Editing a minibinder against a Nocardia cupin protein

The target is a cupin domain-containing protein from an unclassified Nocardia, possibly a single domain of it: MILSRTTIGDTDYILREITIAPGGSTGWHYHDGTLYAVIRQGQPFHYDASCEQDGSGGPSAFVEPAGIGNIHIERNLGTELQILEVLYVLPTGSLLSEDAPNPGCPFE

The starting binder has 73 residues: RRNARLFVRDGYFYVRAGDRELRLGDAEEGAAFYQIAKDLKSEDDRRELFEIMKMAFPDASDEAIELFLEAVR

Predicted structure:
Amino acid sequence: MILSRTTIGDTDYILREITIAPGGSTGWHYHDGTLYAVIRQGQPFHYDASCEQDGSGGPSAFVEPAGIGNIHIERNLGTELQILEVLYVLPTGSLLSEDAPNPGCPFE
Amino acid sequence: RRNARLFVRDGYFYVRAGDRELRLGDAEEGAAFYQIAKDLKSEDDRRELFEIMKMAFPDASDEAIELFLEAVR
């Protein structure tokens, strides 16, 4: 659910609420700009191309840097809804995320 | 507390409260957060925006961000 969308100069700012059901995920992806994320409910289960979790007790607020070199996935391995608020800071006209292939991890 | 005022100077976004002038960060980012804050309807969303602003404006004080959000109410 988009909570706010504005464009200043050549940059789109999009605030979005994301809900991930237990067992769900974002799929492997990256962004064309910076994301700021806050976990409203649930626990973070964030993985990058190393296939290692950024900790099941990782930060409830985090930054995802831009670029194809930052392929990552958020998974809901818990038993409750995972709810995030995410601010996308993107070049104007960009997709919110770019799908990426699994970087070689035994999950998705 | 006294009402805070927002302004832009030399490419930066500021909040003024009384005789204090607190810098938030880049003027374009400040303008974006101003519009976002105006769009939000719930206090829960505003608290989460505070956390986002802390990450986006790492040199801004918690007080500056709090005063910014109050000024945008």

The site lies on the target's strands, where L15, Y36, V38 and L87 offer a hydrophobic surface flanked by polar residues such as S4, E17, R40 and E85. The binder meets it mainly with its first two helices. All structures and binding changes here are computed, not measured. Each step edits the incumbent, the best design so far, and is compared with it. Residues belong to the binder unless marked as the target's.

What happens with I36S in helix 1 and E51I in helix 2?

Prediction: The variant scores far below the starting design. I36 rested against target S4 and L15, while E51 only grazed target V38. Serine may leave a hydrophobic gap, but the variant cannot be placed reliably, so its contacts are unknown.

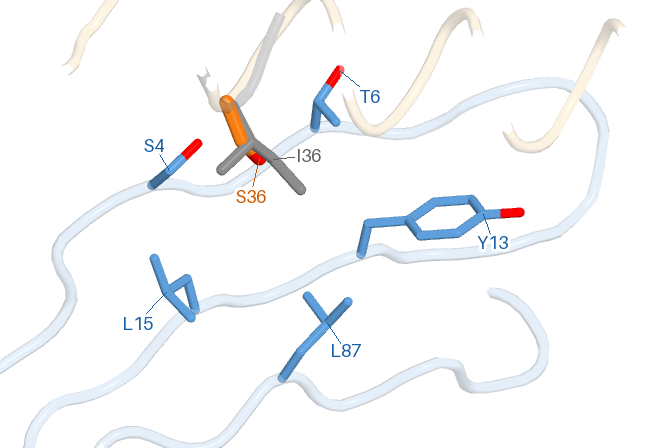
I36S laid onto the earlier pose near target S4 and L15, with the old side chain gray, the new one orange and target residues blue. These views use one predicted model apiece and draw its polar contacts as dashes; only those that persist from model to model count as bonds in the text.

How do E28D and D45R fare?

Prediction: Binding is predicted to improve, and this becomes the incumbent. D28 keeps the contact with target I8. D45 paired with target R40 but sat near the like-charged target E85; R45 reaches target L3 and forms salt bridges with target E17 and E85, although it is near target R40. D44 now pairs with that arginine, so better charge matching is a plausible explanation.

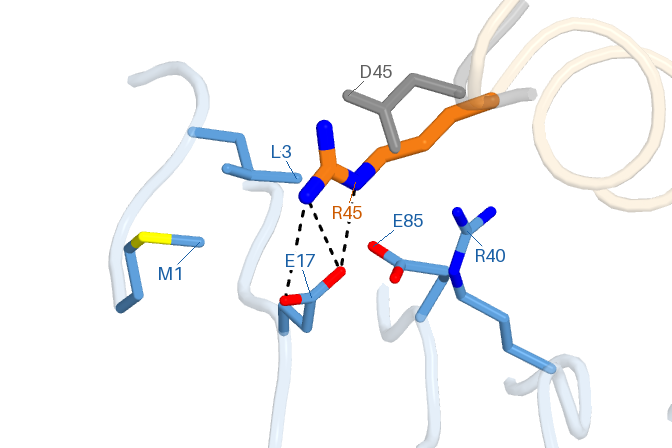
D45R with target L3, E17, R40 and E85.

What about E29V and L40D?

Prediction: The calculation disfavors them. V29 retains little of the glutamate's contact with target Y13. In the loop after helix 1, L40 covered target L3 and L15, whereas D40 holds no lasting contact. A carboxylate is probably a poor partner for those leucines.

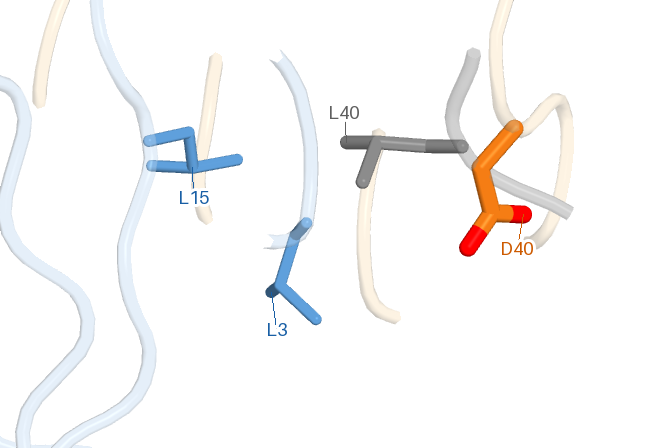
L40D beside target L3 and L15.

What follows from D28R and R45K?

Prediction: This pair scores below the incumbent. R28 still touches target I8. K45 keeps the salt bridge to target E17 but not to target E85, and E48 loses its own to target R40. Lysine may span two acids less readily than arginine's broad guanidinium group.

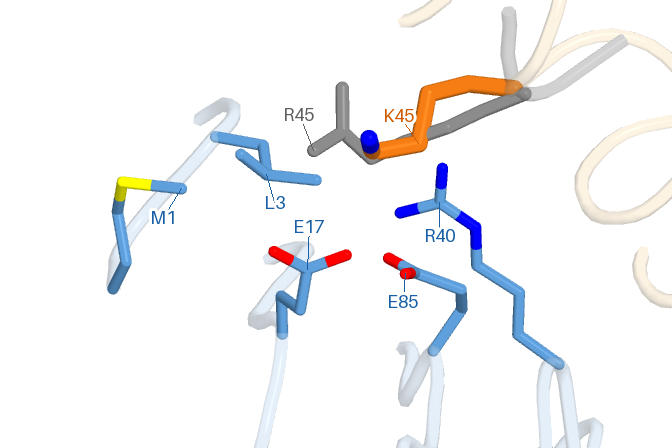
R45K among target L3, E17, R40 and E85.

How does the binder respond to D39G and M55T?

Prediction: Predicted binding is sharply reduced. Glycine gives up D39's hydrogen bond to target S4. M55, in helix 2, stretched across target Y36, A61, F62 and V63, but the shorter threonine reaches only the tyrosine. Either loss could matter.

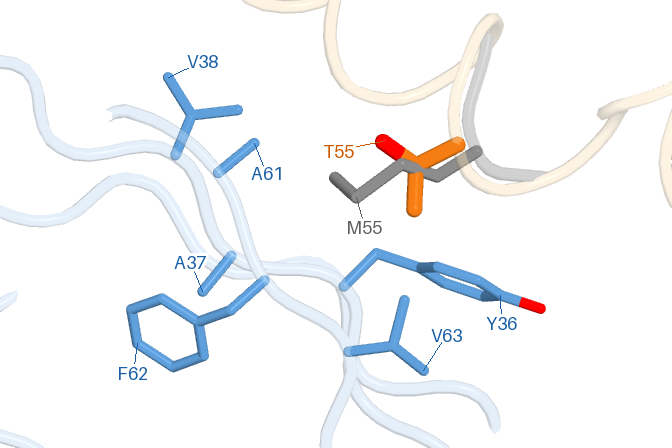
M55T facing target Y36, A61, F62 and V63.

What do D26T, A31K, E48R and E66R do together?

Prediction: They are predicted to boost binding, and all are carried forward. Positions 26 and 66 make no lasting target contact, and 31 only skims target I8, before and after. R48 still lies against target V38 and E85 but loses the glutamate's salt bridge to target R40, while R45 loses its bridge to target E85. The contacts do not explain the gain.

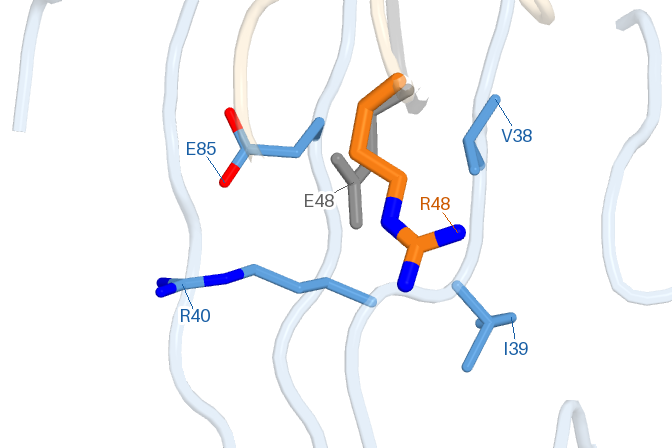
E48R near target V38, R40 and E85.

What comes of K31R and A56V?

Prediction: Predicted binding is essentially unchanged, so the incumbent stays. R31 skims target I8 as lysine did, and V56 meets target Y36 as alanine did. The valine seems to fit, though I52 loses touch with that tyrosine.

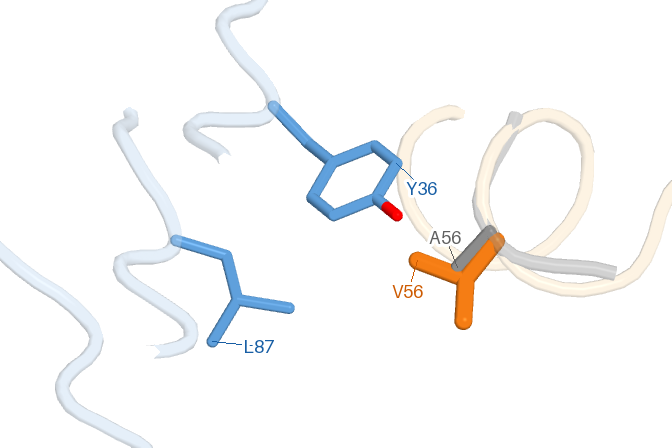
A56V beside target Y36 and L87.

What is the effect of Q35L, I36D, L40F and D44S?

Prediction: The calculation strongly disfavors the set and finds no dependable placement for it. Previously, Q35 touched target T6, I36 and L40 shared target L15, and D44 paired with target R40. Burying an aspartate beside that leucine could be costly, but no single edit can be blamed.

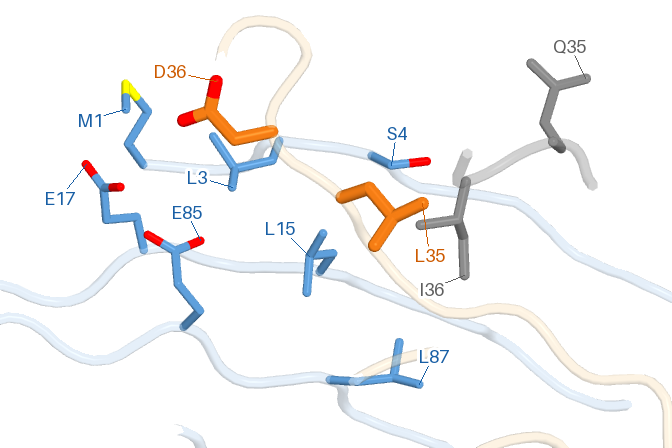
Q35L and I36D laid onto the earlier pose near target S4, L15 and L87.

How do A32V and M55I compare with the incumbent?

Prediction: They score below it. V32 adds target I8 to its contact with target Y13, and I55 keeps methionine's partners. However, Q35 leaves target T6 and I52 leaves target Y36. Both new side chains branch at the beta carbon, which may suit these helical positions poorly.

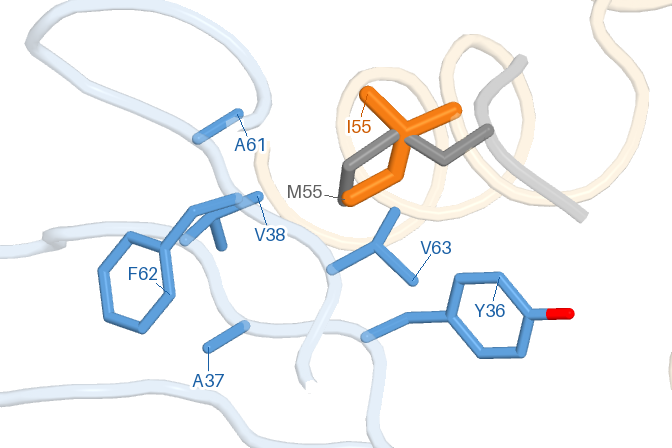
M55I against target Y36, A61, F62 and V63.

What about Q35E and R45D?

Prediction: The pair scores about level with the incumbent, which is kept. E35 still touches target T6. D45 trades target L3 and E17 for a salt bridge to target R40, again sitting near target E85. With charges of both signs nearby, this position can apparently find a partner either way.

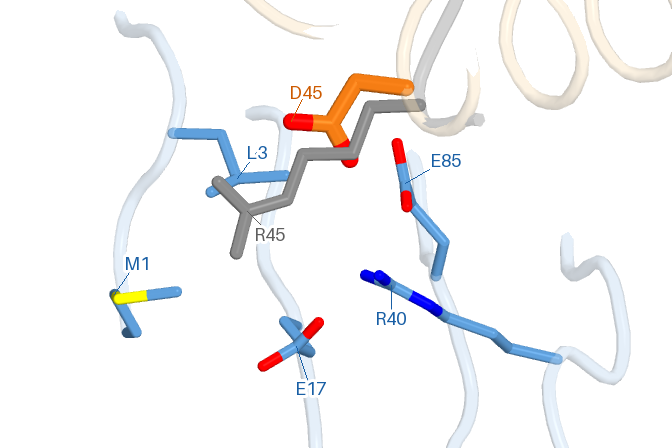
R45D among target L3, E17, R40 and E85.

What happens with A32M and A56G?

Prediction: They are expected to diminish binding greatly. M32 keeps target Y13 and reaches target L87, but G56 loses alanine's contact with target Y36. I52 also leaves that tyrosine, and M55 leaves target V63. Glycine may loosen helix 2, or methionine may crowd the interface.

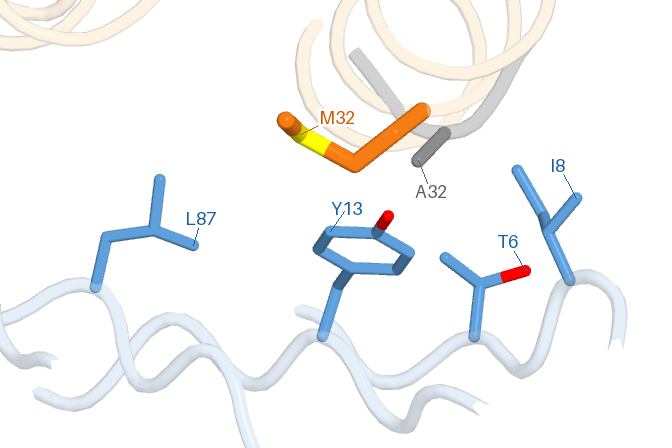
A32M near target I8, Y13 and L87.

How do F33H, I36V, R48F and E51G fare?

Prediction: The variant falls far below the incumbent. Its pose shifts: H33 touches target Y13 instead of L87, and V36 meets target L15 and L87 but not S4. F48 trades target E85 for R40, and G51 scarcely reaches target V38. Losing phenylalanine's hydrophobic contact may contribute, although the edits cannot be separated.

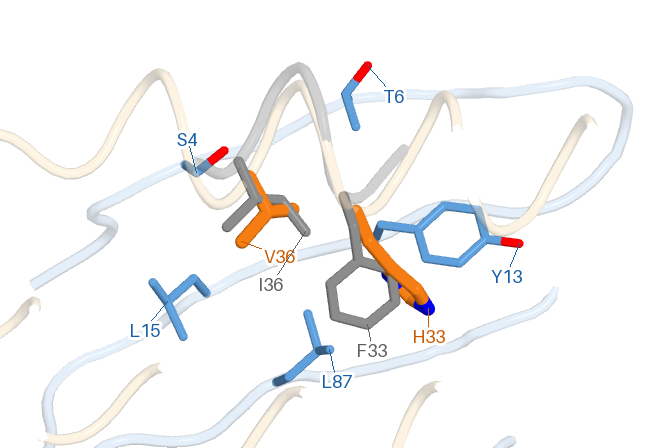
I36V and F33H near target S4, Y13, L15 and L87.

What follows from V8I in strand 1 and E51V?

Prediction: The calculation favors them, making this the incumbent. Neither residue at binder position 8 holds a target contact. V51 lies against target V38 as glutamate did, plausibly a better match for that nonpolar neighbor. Elsewhere, I36 gains target L87 and R45 regains target E85, while D44 loses its salt bridge to target R40.

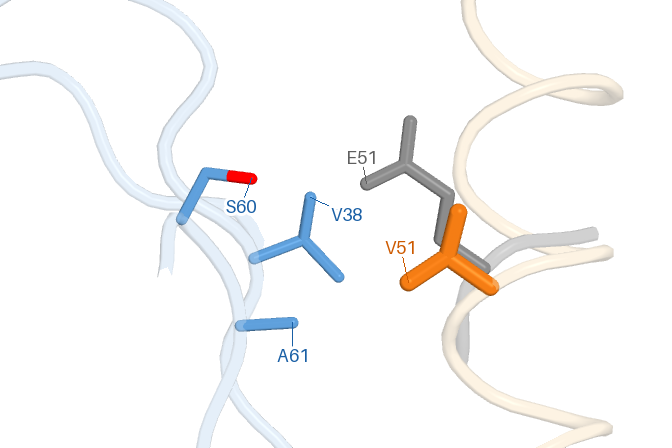
E51V with target V38, S60 and A61.

What do D39M and R45E do?

Prediction: Predicted binding drops steeply. M39 loses the hydrogen bond to target S4 and only brushes it. E45 gives up target L3 and both salt bridges, and sits near the like-charged target E85. Since aspartate was tolerated at 45 earlier, charge alone may not explain the drop; the lost hydrogen bond may share responsibility.

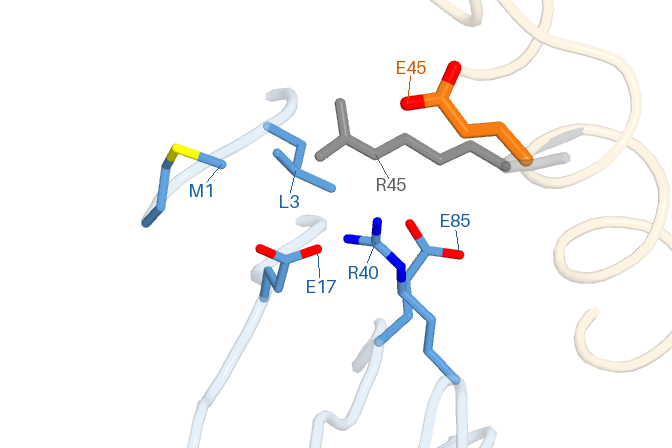
R45E among target L3, E17, R40 and E85.

What comes of F33Y and M55L?

Prediction: Predicted binding holds roughly steady, and neither edit is adopted. Y33 keeps an aromatic ring against target L87, and L55 covers target Y36, A61, F62 and V63 as methionine did. Similar size and chemistry probably preserve the fit.

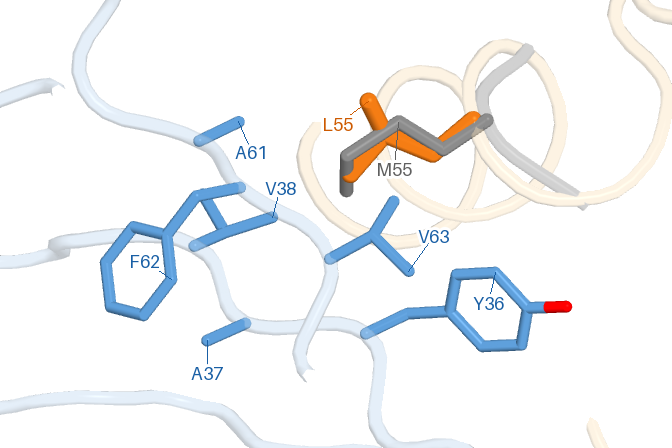
M55L against target Y36, A61, F62 and V63.

What is the effect of E29F and I36T?

Prediction: The variant scores about the same, leaving the incumbent in place. E29 hardly reached target Y13, whereas F29 rests on it and on target V89. T36 exchanges target S4 and L87 for L15. The ring's gain may offset a loss at 36, or both edits may be neutral.

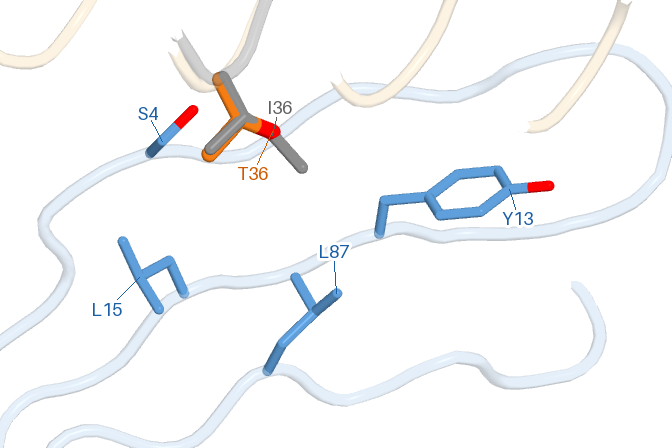
I36T near target S4, L15 and L87.

The best design overall carries V8I, D26T, E28D, A31K, D45R, E48R, E51V and E66R. It scores far above the start, with a confidently modelled interface: RRNARLFIRDGYFYVRAGDRELRLGTADEGKAFYQIAKDLKSEDRRRRLFVIMKMAFPDASDEAIRLFLEAVR

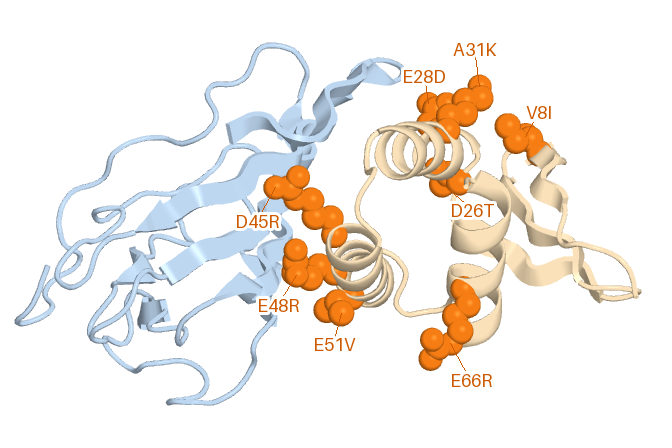
The final complex, with the target pale blue, the binder pale orange and side chains that differ from the start as orange spheres.

What does this target want from a binder? Since edits always came in groups, the preferences are inferences. The predictions favor a hydrophobic center: small A32 against target Y13, an aromatic ring at 33 against target L87, isoleucine at 36 (threonine is tolerated alongside F29), and L40 over target L15. On helix 2, they favor V51 and I52 at target V38, methionine or leucine at 55 across target Y36, A61, F62 and V63, and alanine or valine at 56.

Around that center, they favor D39 hydrogen-bonded to target S4 and arginines at 45 and 48 near the target's E17 and E85, although aspartate can serve at 45. They disfavor variants with serine or aspartate at 36, aspartate at 40, lysine or glutamate at 45, threonine or isoleucine at 55, larger residues at 32, glycine at interface positions, or no hydrogen bond from 39.